The site on this target, a CFEM domain-containing protein from Hypocreomycetidae, posed a problem of mixed chemistry. Its largely helical surface placed aliphatic side chains beside both acidic and basic ones, so an antibody Fv had to cover nonpolar patches without leaving charges or backbone groups stripped of water and unpaired.

Target sequence: MHFTAAIVAFCAIAVSAQDLSNLPMCAQPCFKEKFSLSGCKDQSDYACLCQSKDYLNAVTDCVMGDCPIPDALATRQWAADKCKAAGHPI

Starting Fv: VH: QVQLVQSGAEVKKPGSSVKVSCKASGGSFSYYFYGWVRQAPGQGLEWVGSVYPHSGKTNYARKFQGRVTITADKSSNIAYMELTSLRFEDTAVYYCARGPEGEGGIAKILLRILFGVWGQGTTVTVSS VL: QSALTQPPSASGSPGQSVTISCTGTYNDGVDIDLVSWYQQHAGKVPKLMIFEVSKRPSGVPDRFSGSKSGNTASLTVSGLQAEDEADYYCSSIDYINDGSVFGGGTKLTVL

Predicted structure:
């Protein structure tokens, strides 16, 4: 549940991958693989990602198919928390 | 508005199989879980299993593991439940159901365990 | 032999309130915070009345309400009417089967 967001300039490639560390393993590919549908420039730009209906729908469908119920529910809570923190509650 | 229309009543002998269909119309098919729930005469509701047509992911109640197969045909918008090695105790009305209309995005995950739209039911009678 | 336990029957007079209980624990594989309630009139298909303990789908009258305390969810029907006579089922997640489970049902009689 806890993670520290990388705010520092050296967070290019590795930091974007680490933003998924508290996400269930079955859901992590869903967020990574659907990113191209978001229209966003950066995988850690939650303000952009949380406003992309196409991205959120695609991730949801992926999680519905790839995750058992407890992990799907944890993913829902994780996404809700991320989007609330970014100022765009979902 | 989505409607679920099921195949007609079946009379089967013990030891045989039945395959019930559930056609969805008037809405999205692939992106909802379709559950199968049965009800024996005078008894309560019993969850049998479900399918997510987009991925083909299935889940079955332990009681039916090995005897039930649930499938979905995305091209025709039909979900199927096949039950094999039928017993007298399998006599029931079999319903298909899916989540209510509404929530998109990540909130839709809760619809996986909710049954807001129901088919009319298919009576399966197992008798010798 | 459901992980969700309901009384087999309940009754009340017109205009009264009736509460139907649904009990289950996490150790039984269920989550009382995810309880939904279904109404089934004789010969009809079930209808979703309450989800997530206390939320009503559009079109369900507010005299149907849900709550929880401890390991028990409750459906309360206030202002009881003759048409409320039906079977009522609670349902929730089943973590063991990665699916859903229904309680045994409660036959509500309007006296």
């Amino acid at each position: 549940m806890h993670f520290t967001a990388a705010i520092v300039a050296f967070c290019a490639i590795a930091v974007s991958a680490q933003d998924l560390s508290n996400l269930p393993m079955c859901a992590q590919p869903c967020f990574k693989e659907k990113f191209s549908l978001s229209g966003c420039k950066d995988q850690s730009d939650y303000a952009c990602l949380c406003q992309s209906k196409d991205y959120l729908n695609a991730v949801t469908d992926c999680v519905m198919g790839d995750c058992p119920i407890p992990d799907a529910l944890a993913t829902r809570q994780w996404a809700a928390d991320k989007c609330k923190a970014a100022g765009h509650p979902i | 508005q989505v409607q679920l229309v099921q195949s007609g009543a079946e009379v089967k002998k013990p030891g045989s199989s039945v395959k019930v269909s559930c056609k969805a119309s008037g809405g999205s098919f692939s992106y909802y879980f379709y559950g199968w729930v049965r009800q024996a005469p005078g008894q309560g509701l019993e969850w049998v299993g479900s399918v997510y047509p987009h991925s083909g992911k299935t889940n079955y109640a332990r009681k039916f593991q090995g005897r039930v197969t649930i499938t979905a045909d995305k091209s025709s918008n039909i979900a199927y439940m096949e039950l094999t090695s039928l017993r007298f105790e399998d006599t029931a009305v079999y319903y298909c159901a899916r989540g209510p209309e509404g929530e998109g995005g990540i909130a839709k995950i809760l619809l996986r365990i909710l049954f807001g739209v129901w088919g009319q039911g298919t009576t399966v009678t197992v008798s010798s | 032999q459901s992980a969700l336990t309901q009384p087999p029957s309940a009754s009340g007079s017109p205009g009264q309130s009736v509460t139907i209980s649904c009990t289950g624990t996490y150790n039984d594989g269920v989550d009382i915070d995810l309880v939904s309630w279904y109404q089934q009139h004789a010969g009809k298909v079930p209808k979703l009345m309450i989800f997530e303990v206390s939320k009503r789908p559009s079109g369900v009258p507010d005299r149907f309400s849900g709550s929880k305390s401890g390991n028990t969810a409750s459906l309360t029907v206030s202002g009881l009417q003759a048409e409320d006579e039906a079977d009522y089922y609670c349902s929730s997640i089943d973590y063991i089967n990665d699916g859903s489970v229904f309680g045994g049902g409660t036959k509500l009689t309007v006296l």

All structures and effects were computed from predicted interfaces, with no laboratory measurement. Heavy- and light-chain residues carry the prefixes H: and L:, target residues carry none, and numbering is sequential along each chain. Each mutant was compared with the parent sequence, meaning the best design up to that point.

In the starting model, CDR-H1 and CDR-H2 faced D61, M64 and G65, while CDR-H3 reached from N57 to I90. CDR-L3 lay against P68, I69 and P70, and L:E52 formed a salt bridge with R76.

When H:G105Y was applied in CDR-H3, predicted binding stayed about the same. The glycine had hydrogen-bonded through its backbone to N57 and T60. The tyrosine kept the T60 bond and exchanged the other for side-chain contact with K53, L56 and N57. The position evidently had room for a ring, but covering more surface brought no net benefit, and the parent was retained.

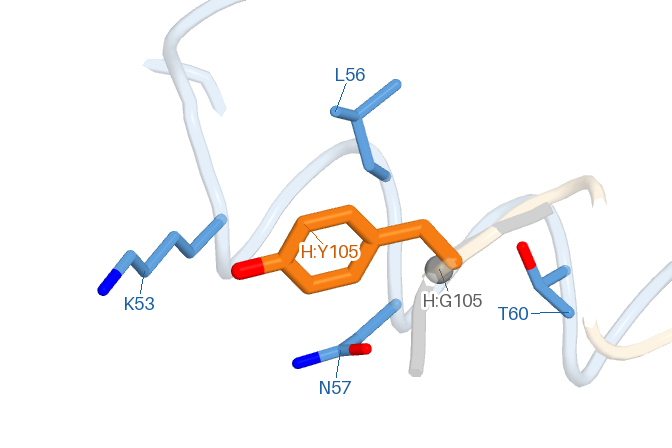
H:G105Y beside K53, L56, N57 and T60, with the old residue in gray, the new side chain in orange and target residues in blue. In every panel, a dashed line is a polar contact in that particular model; the text follows the consensus of the predictions, so the two can differ.

For H:A107T, also in CDR-H3, the affinity prediction was flat. Alanine and threonine both merely grazed R76, so the added hydroxyl and methyl groups found no firm partner. Elsewhere, L:D98 gained packing against I69 and H:Y52 lost packing against D61. The substitution was not kept.

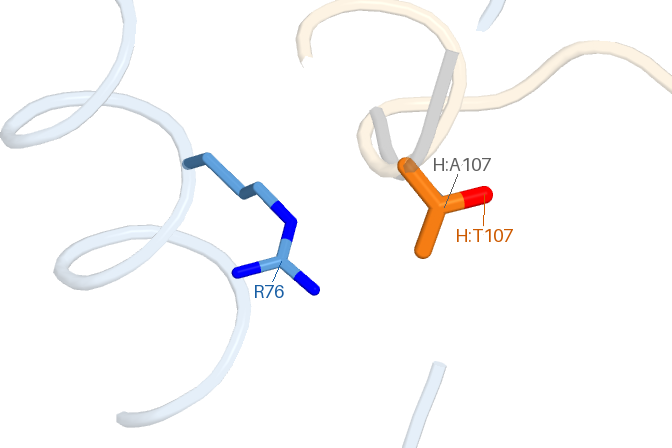
H:A107T and the target's R76.

Following H:G105S and H:I113Q together, the complex showed essentially unchanged predicted binding. The serine lost the glycine's backbone hydrogen bonds and only brushed N57 and T60. The glutamine rested against I69, which the isoleucine had scarcely reached, and L:L34 met L73. These changes may have offset one another, and neither substitution was retained.

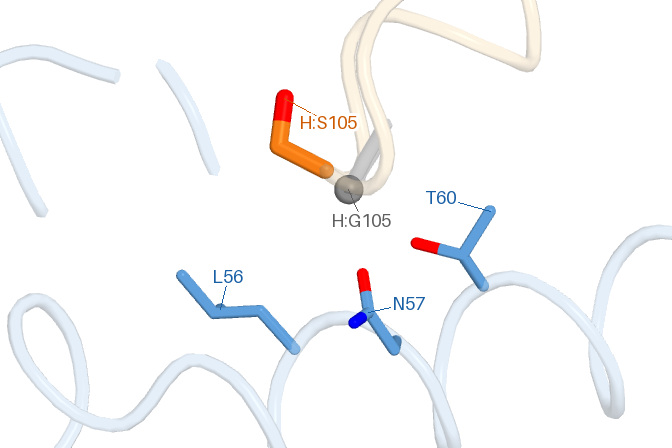
H:G105S near L56, N57 and T60.

With L:I93F in CDR-L3, binding was expected to weaken. The isoleucine had made an aliphatic contact with I69, whereas the mutant could not be placed on the target with confidence. Phenylalanine preserved hydrophobicity, so its larger, flat ring was the likelier difficulty. The parent stood.

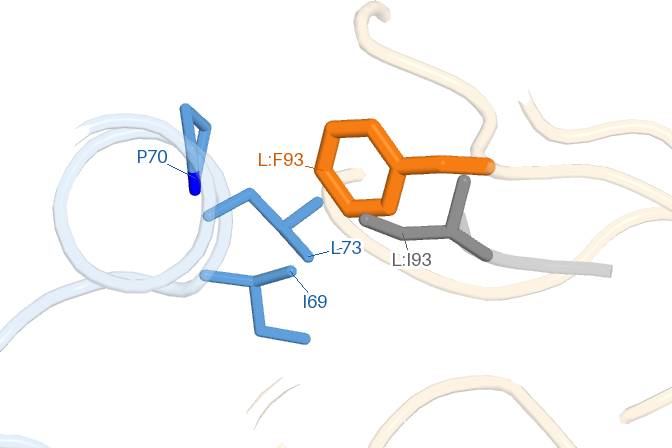
L:I93F with I69, P70 and L73.

The CDR-H2 mutant H:Y52D was rejected for lower predicted affinity. The tyrosine had hydrogen-bonded to D61 while lying across D61, M64 and G65, and no reliable pose was obtained without it. Aspartate presumably could not replace the ring's coverage, and it would also have brought a negative charge toward D61.

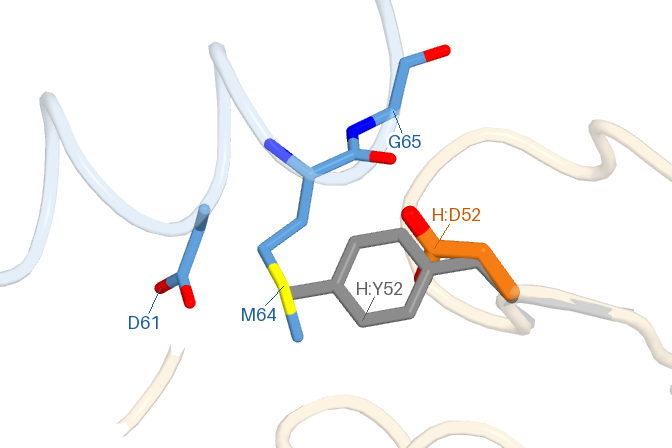
H:Y52D laid onto the parent's pose, with D61, M64 and G65.

Following the CDR-H3 pair H:G105S and H:K108Y, predicted binding was severely impaired, and both were discarded. In the parent, the glycine bonded to N57 and T60, and the lysine lay against T60 and formed a salt bridge with D61. The mutant's placement was uncertain. Because H:G105S had been tolerated in another pairing, suspicion fell on exchanging a flexible cation for a bulky ring, although H:K108Y was never tested alone.

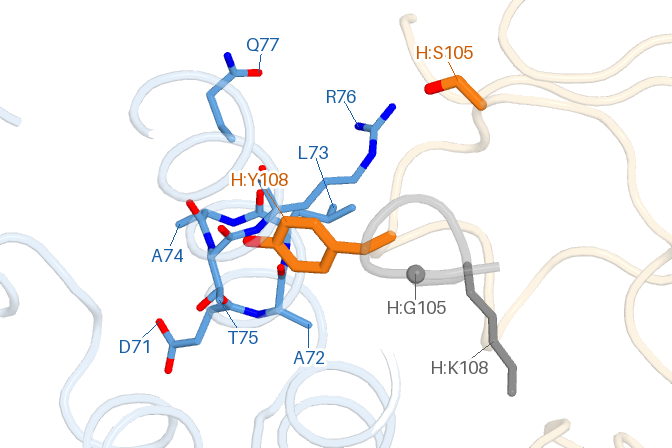
H:K108Y and H:G105S laid onto the parent's pose, with target residues D71 through Q77.

When H:Y52S was applied, the modelled interaction weakened, and the parent was again retained. No dependable pose emerged. Serine offered a hydroxyl without aspartate's charge, but was probably too short to reach D61 or cover M64 and G65 as tyrosine had. Charge repulsion alone was therefore unlikely to explain the behaviour of this position.

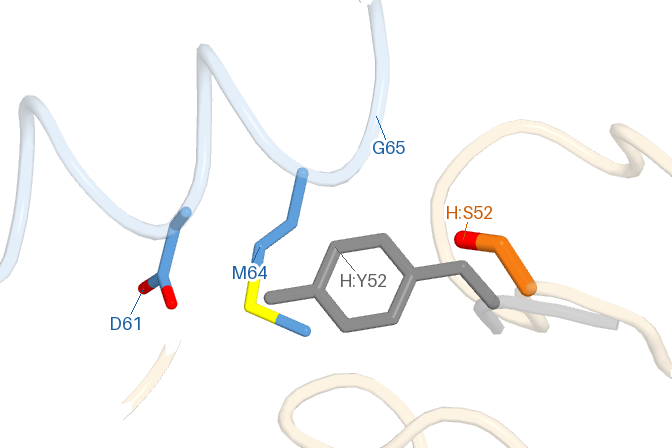
H:Y52S with D61, M64 and G65.

For H:S55A in CDR-H2, computed affinity was about level with the parent's. The serine had only skimmed G65, whereas the alanine settled against it, and H:Y52 lost its packing against D61. The hydroxyl appeared dispensable, but the new methyl contact offered no advantage and was not carried forward.

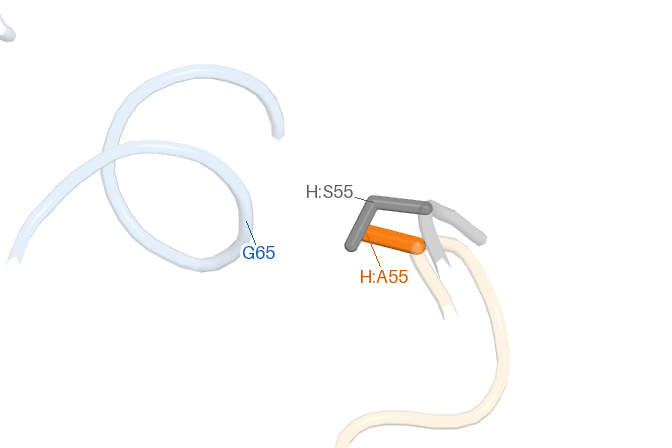
H:S55A and the target's G65.

Following H:H54S, at the adjacent position, the complex showed improved predicted binding. The histidine had made only marginal contact with D61, whereas the serine hydrogen-bonded to it. A short hydroxyl side chain plausibly met the carboxylate at a better distance and angle than the imidazole could. L:D98 also gained packing against I69. The improvement came despite the loss of H:Y52 packing against D61 and of the H:K108 salt bridge, suggesting that this ion pair was not essential. This mutant became the parent sequence.

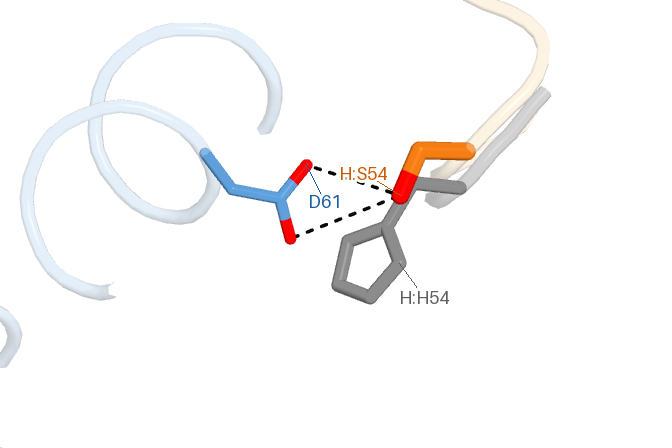
H:H54S and the target's D61.

When H:K57R in CDR-H2 and L:N97D in CDR-L3 were applied together, binding was predicted to strengthen. The lysine had simply rested against G65. The arginine kept that contact and added a hydrogen bond to the G65 backbone, as suits a guanidinium group near an exposed carbonyl at a helix end. H:K108 also gained contact with M64. Neither asparagine nor aspartate at L:97 engaged the target steadily. The arginine thus offered the more visible explanation, but the two effects were not separated, and both substitutions entered the parent sequence.

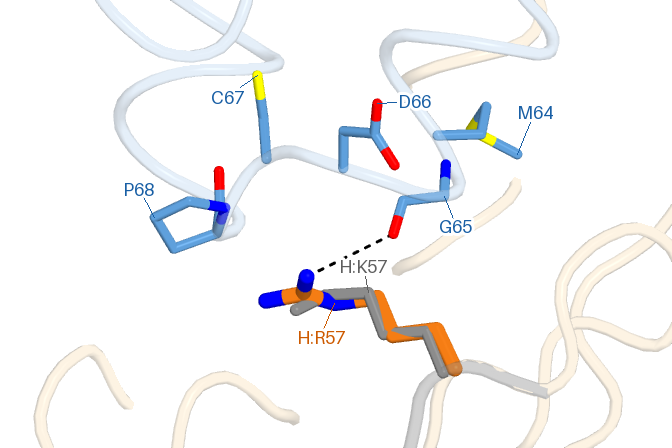
H:K57R beside M64, G65, D66, C67 and P68.

The mutant H:Y52R gave a large drop in predicted affinity and was rejected. The arginine still touched M64, but it lost G65 and bonded to the backbone of D61 in place of the tyrosine's hydrogen bond. The H:S54 bond to D61 disappeared, as did the contacts of H:I106 with A79 and I90. With acidic, small polar and basic replacements all unfavourable, the position appeared to need tyrosine's shape, for which a charge complementary to D61 was no substitute.

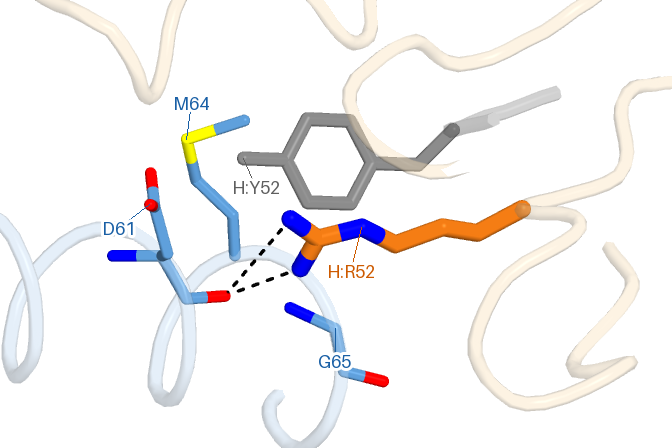
H:Y52R with D61, M64 and G65.

Following L:I93H, modelled binding was strongly impaired. The histidine touched P70 as well as the isoleucine's partner, I69, while H:I109 gained T60 and H:L110 gained L73. However, H:I109 left M64 and H:R57 lost its bond to the G65 backbone. Taken with the phenylalanine result, this suggested that a ring here disturbed the seating of the wider interface, whatever contacts it added locally. The isoleucine was kept.

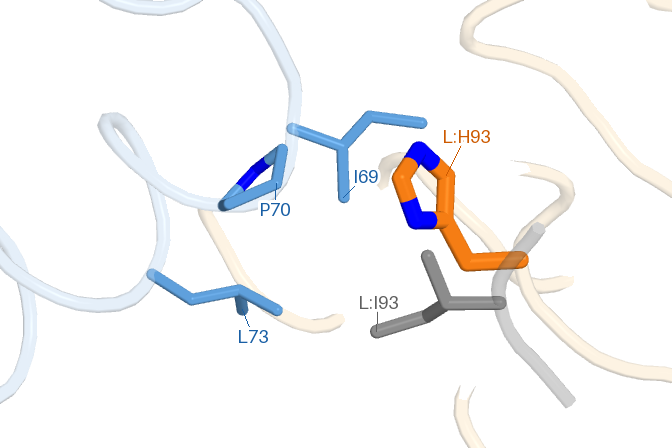
L:I93H with I69, P70 and L73.

With H:S30R in CDR-H1, the complex was expected to bind more tightly, and this mutant became the parent sequence. Neither serine nor arginine made persistent contact with the target. Relative to the previous parent, H:Y31 gained packing against D61 and H:G105 gained a backbone hydrogen bond to N57, while H:K108 withdrew from T60 and M64. An effect on loop conformation or a longer-range attraction to the acidic surface was possible, but the contacts did not establish a cause.

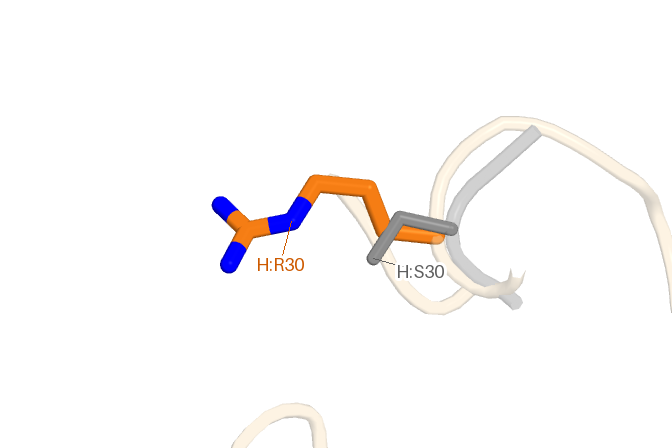
H:S30R, with no target residue close enough to be drawn.

For H:I106N in CDR-H3 combined with L:D98Y in CDR-L3, predicted affinity fell sharply, and no trustworthy pose was found. The isoleucine had nestled against R76, A79 and I90, with its backbone bonded to T60. The aspartate had lain against P68 and I69 and bonded to the I69 backbone. Asparagine would have put a polar amide into a largely nonpolar patch, and tyrosine would have replaced a compact hydrogen-bond acceptor with a large ring. Either or both could have been responsible, and neither was kept.

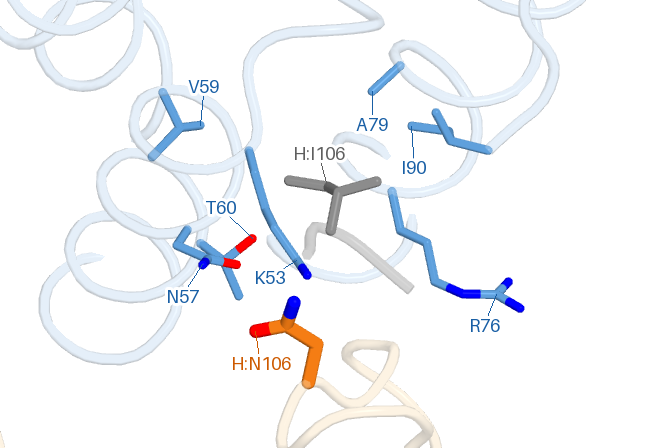
H:I106N laid onto the parent's pose, with K53, N57, V59, T60, R76, A79 and I90.

Following H:F33G in CDR-H1, predicted binding was impaired. The phenylalanine had rested against M64, a favourable pairing of an aromatic ring with a thioether, whereas the glycine made no lasting target contact. H:R112 also lost packing against I69. Removing the ring probably left M64 less well covered, and the parent was retained.

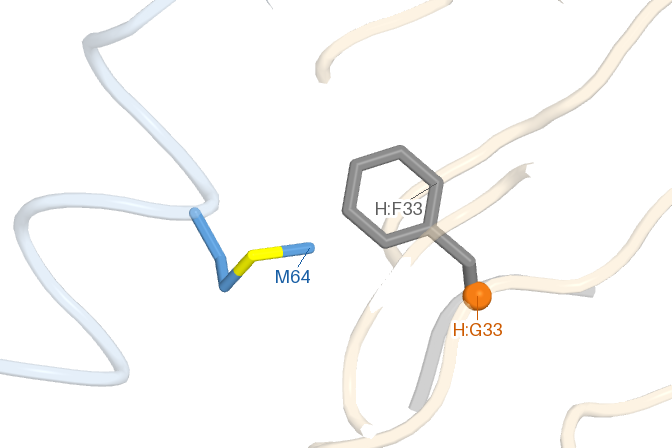
H:F33G and the target's M64.

The best design overall carried H:S30R, H:H54S, H:K57R and L:N97D. Its interface was modelled with confidence, and its predicted binding was far better than that of the starting Fv.

Final Fv: VH: QVQLVQSGAEVKKPGSSVKVSCKASGGSFRYYFYGWVRQAPGQGLEWVGSVYPSSGRTNYARKFQGRVTITADKSSNIAYMELTSLRFEDTAVYYCARGPEGEGGIAKILLRILFGVWGQGTTVTVSS VL: QSALTQPPSASGSPGQSVTISCTGTYNDGVDIDLVSWYQQHAGKVPKLMIFEVSKRPSGVPDRFSGSKSGNTASLTVSGLQAEDEADYYCSSIDYIDDGSVFGGGTKLTVL

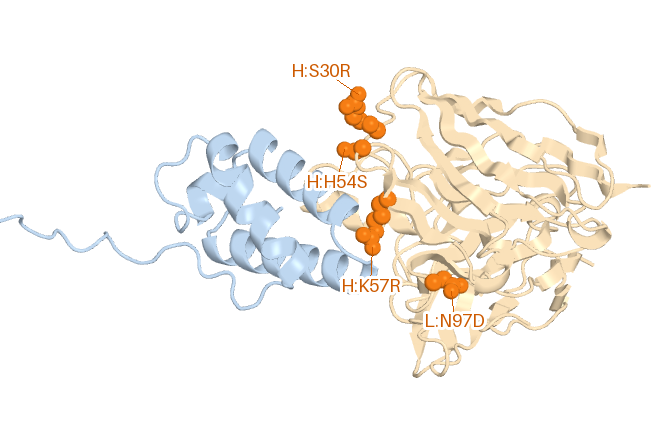
The final complex, with the target in pale blue, the binder in pale orange and side chains that differ from the start as orange spheres.

Taken together, the predictions favoured aromatic cover over D61, M64 and G65, supplied by H:Y52 and H:F33, with a short hydrogen-bond donor for D61 at H:54 and a compact aliphatic residue against I69 at L:93. They also favoured arginine at H:30, for unresolved reasons, and arginine at H:57 reaching the G65 backbone, though only tested alongside L:N97D. The final model further relied on nonpolar side chains at H:106, against R76, A79 and I90, and at H:109, against V63, M64, A72 and L73. Backbone-directed bonds from H:R112 and L:D98 and the L:E52 salt bridge with R76 completed the core, although none of these was tested in isolation. H:55, H:105 and H:107 tolerated the replacements tried singly, without benefit. The predictions argued against removing the rings at H:52 and H:33, introducing a ring at L:93, or pairing H:G105S with H:K108Y or H:I106N with L:D98Y.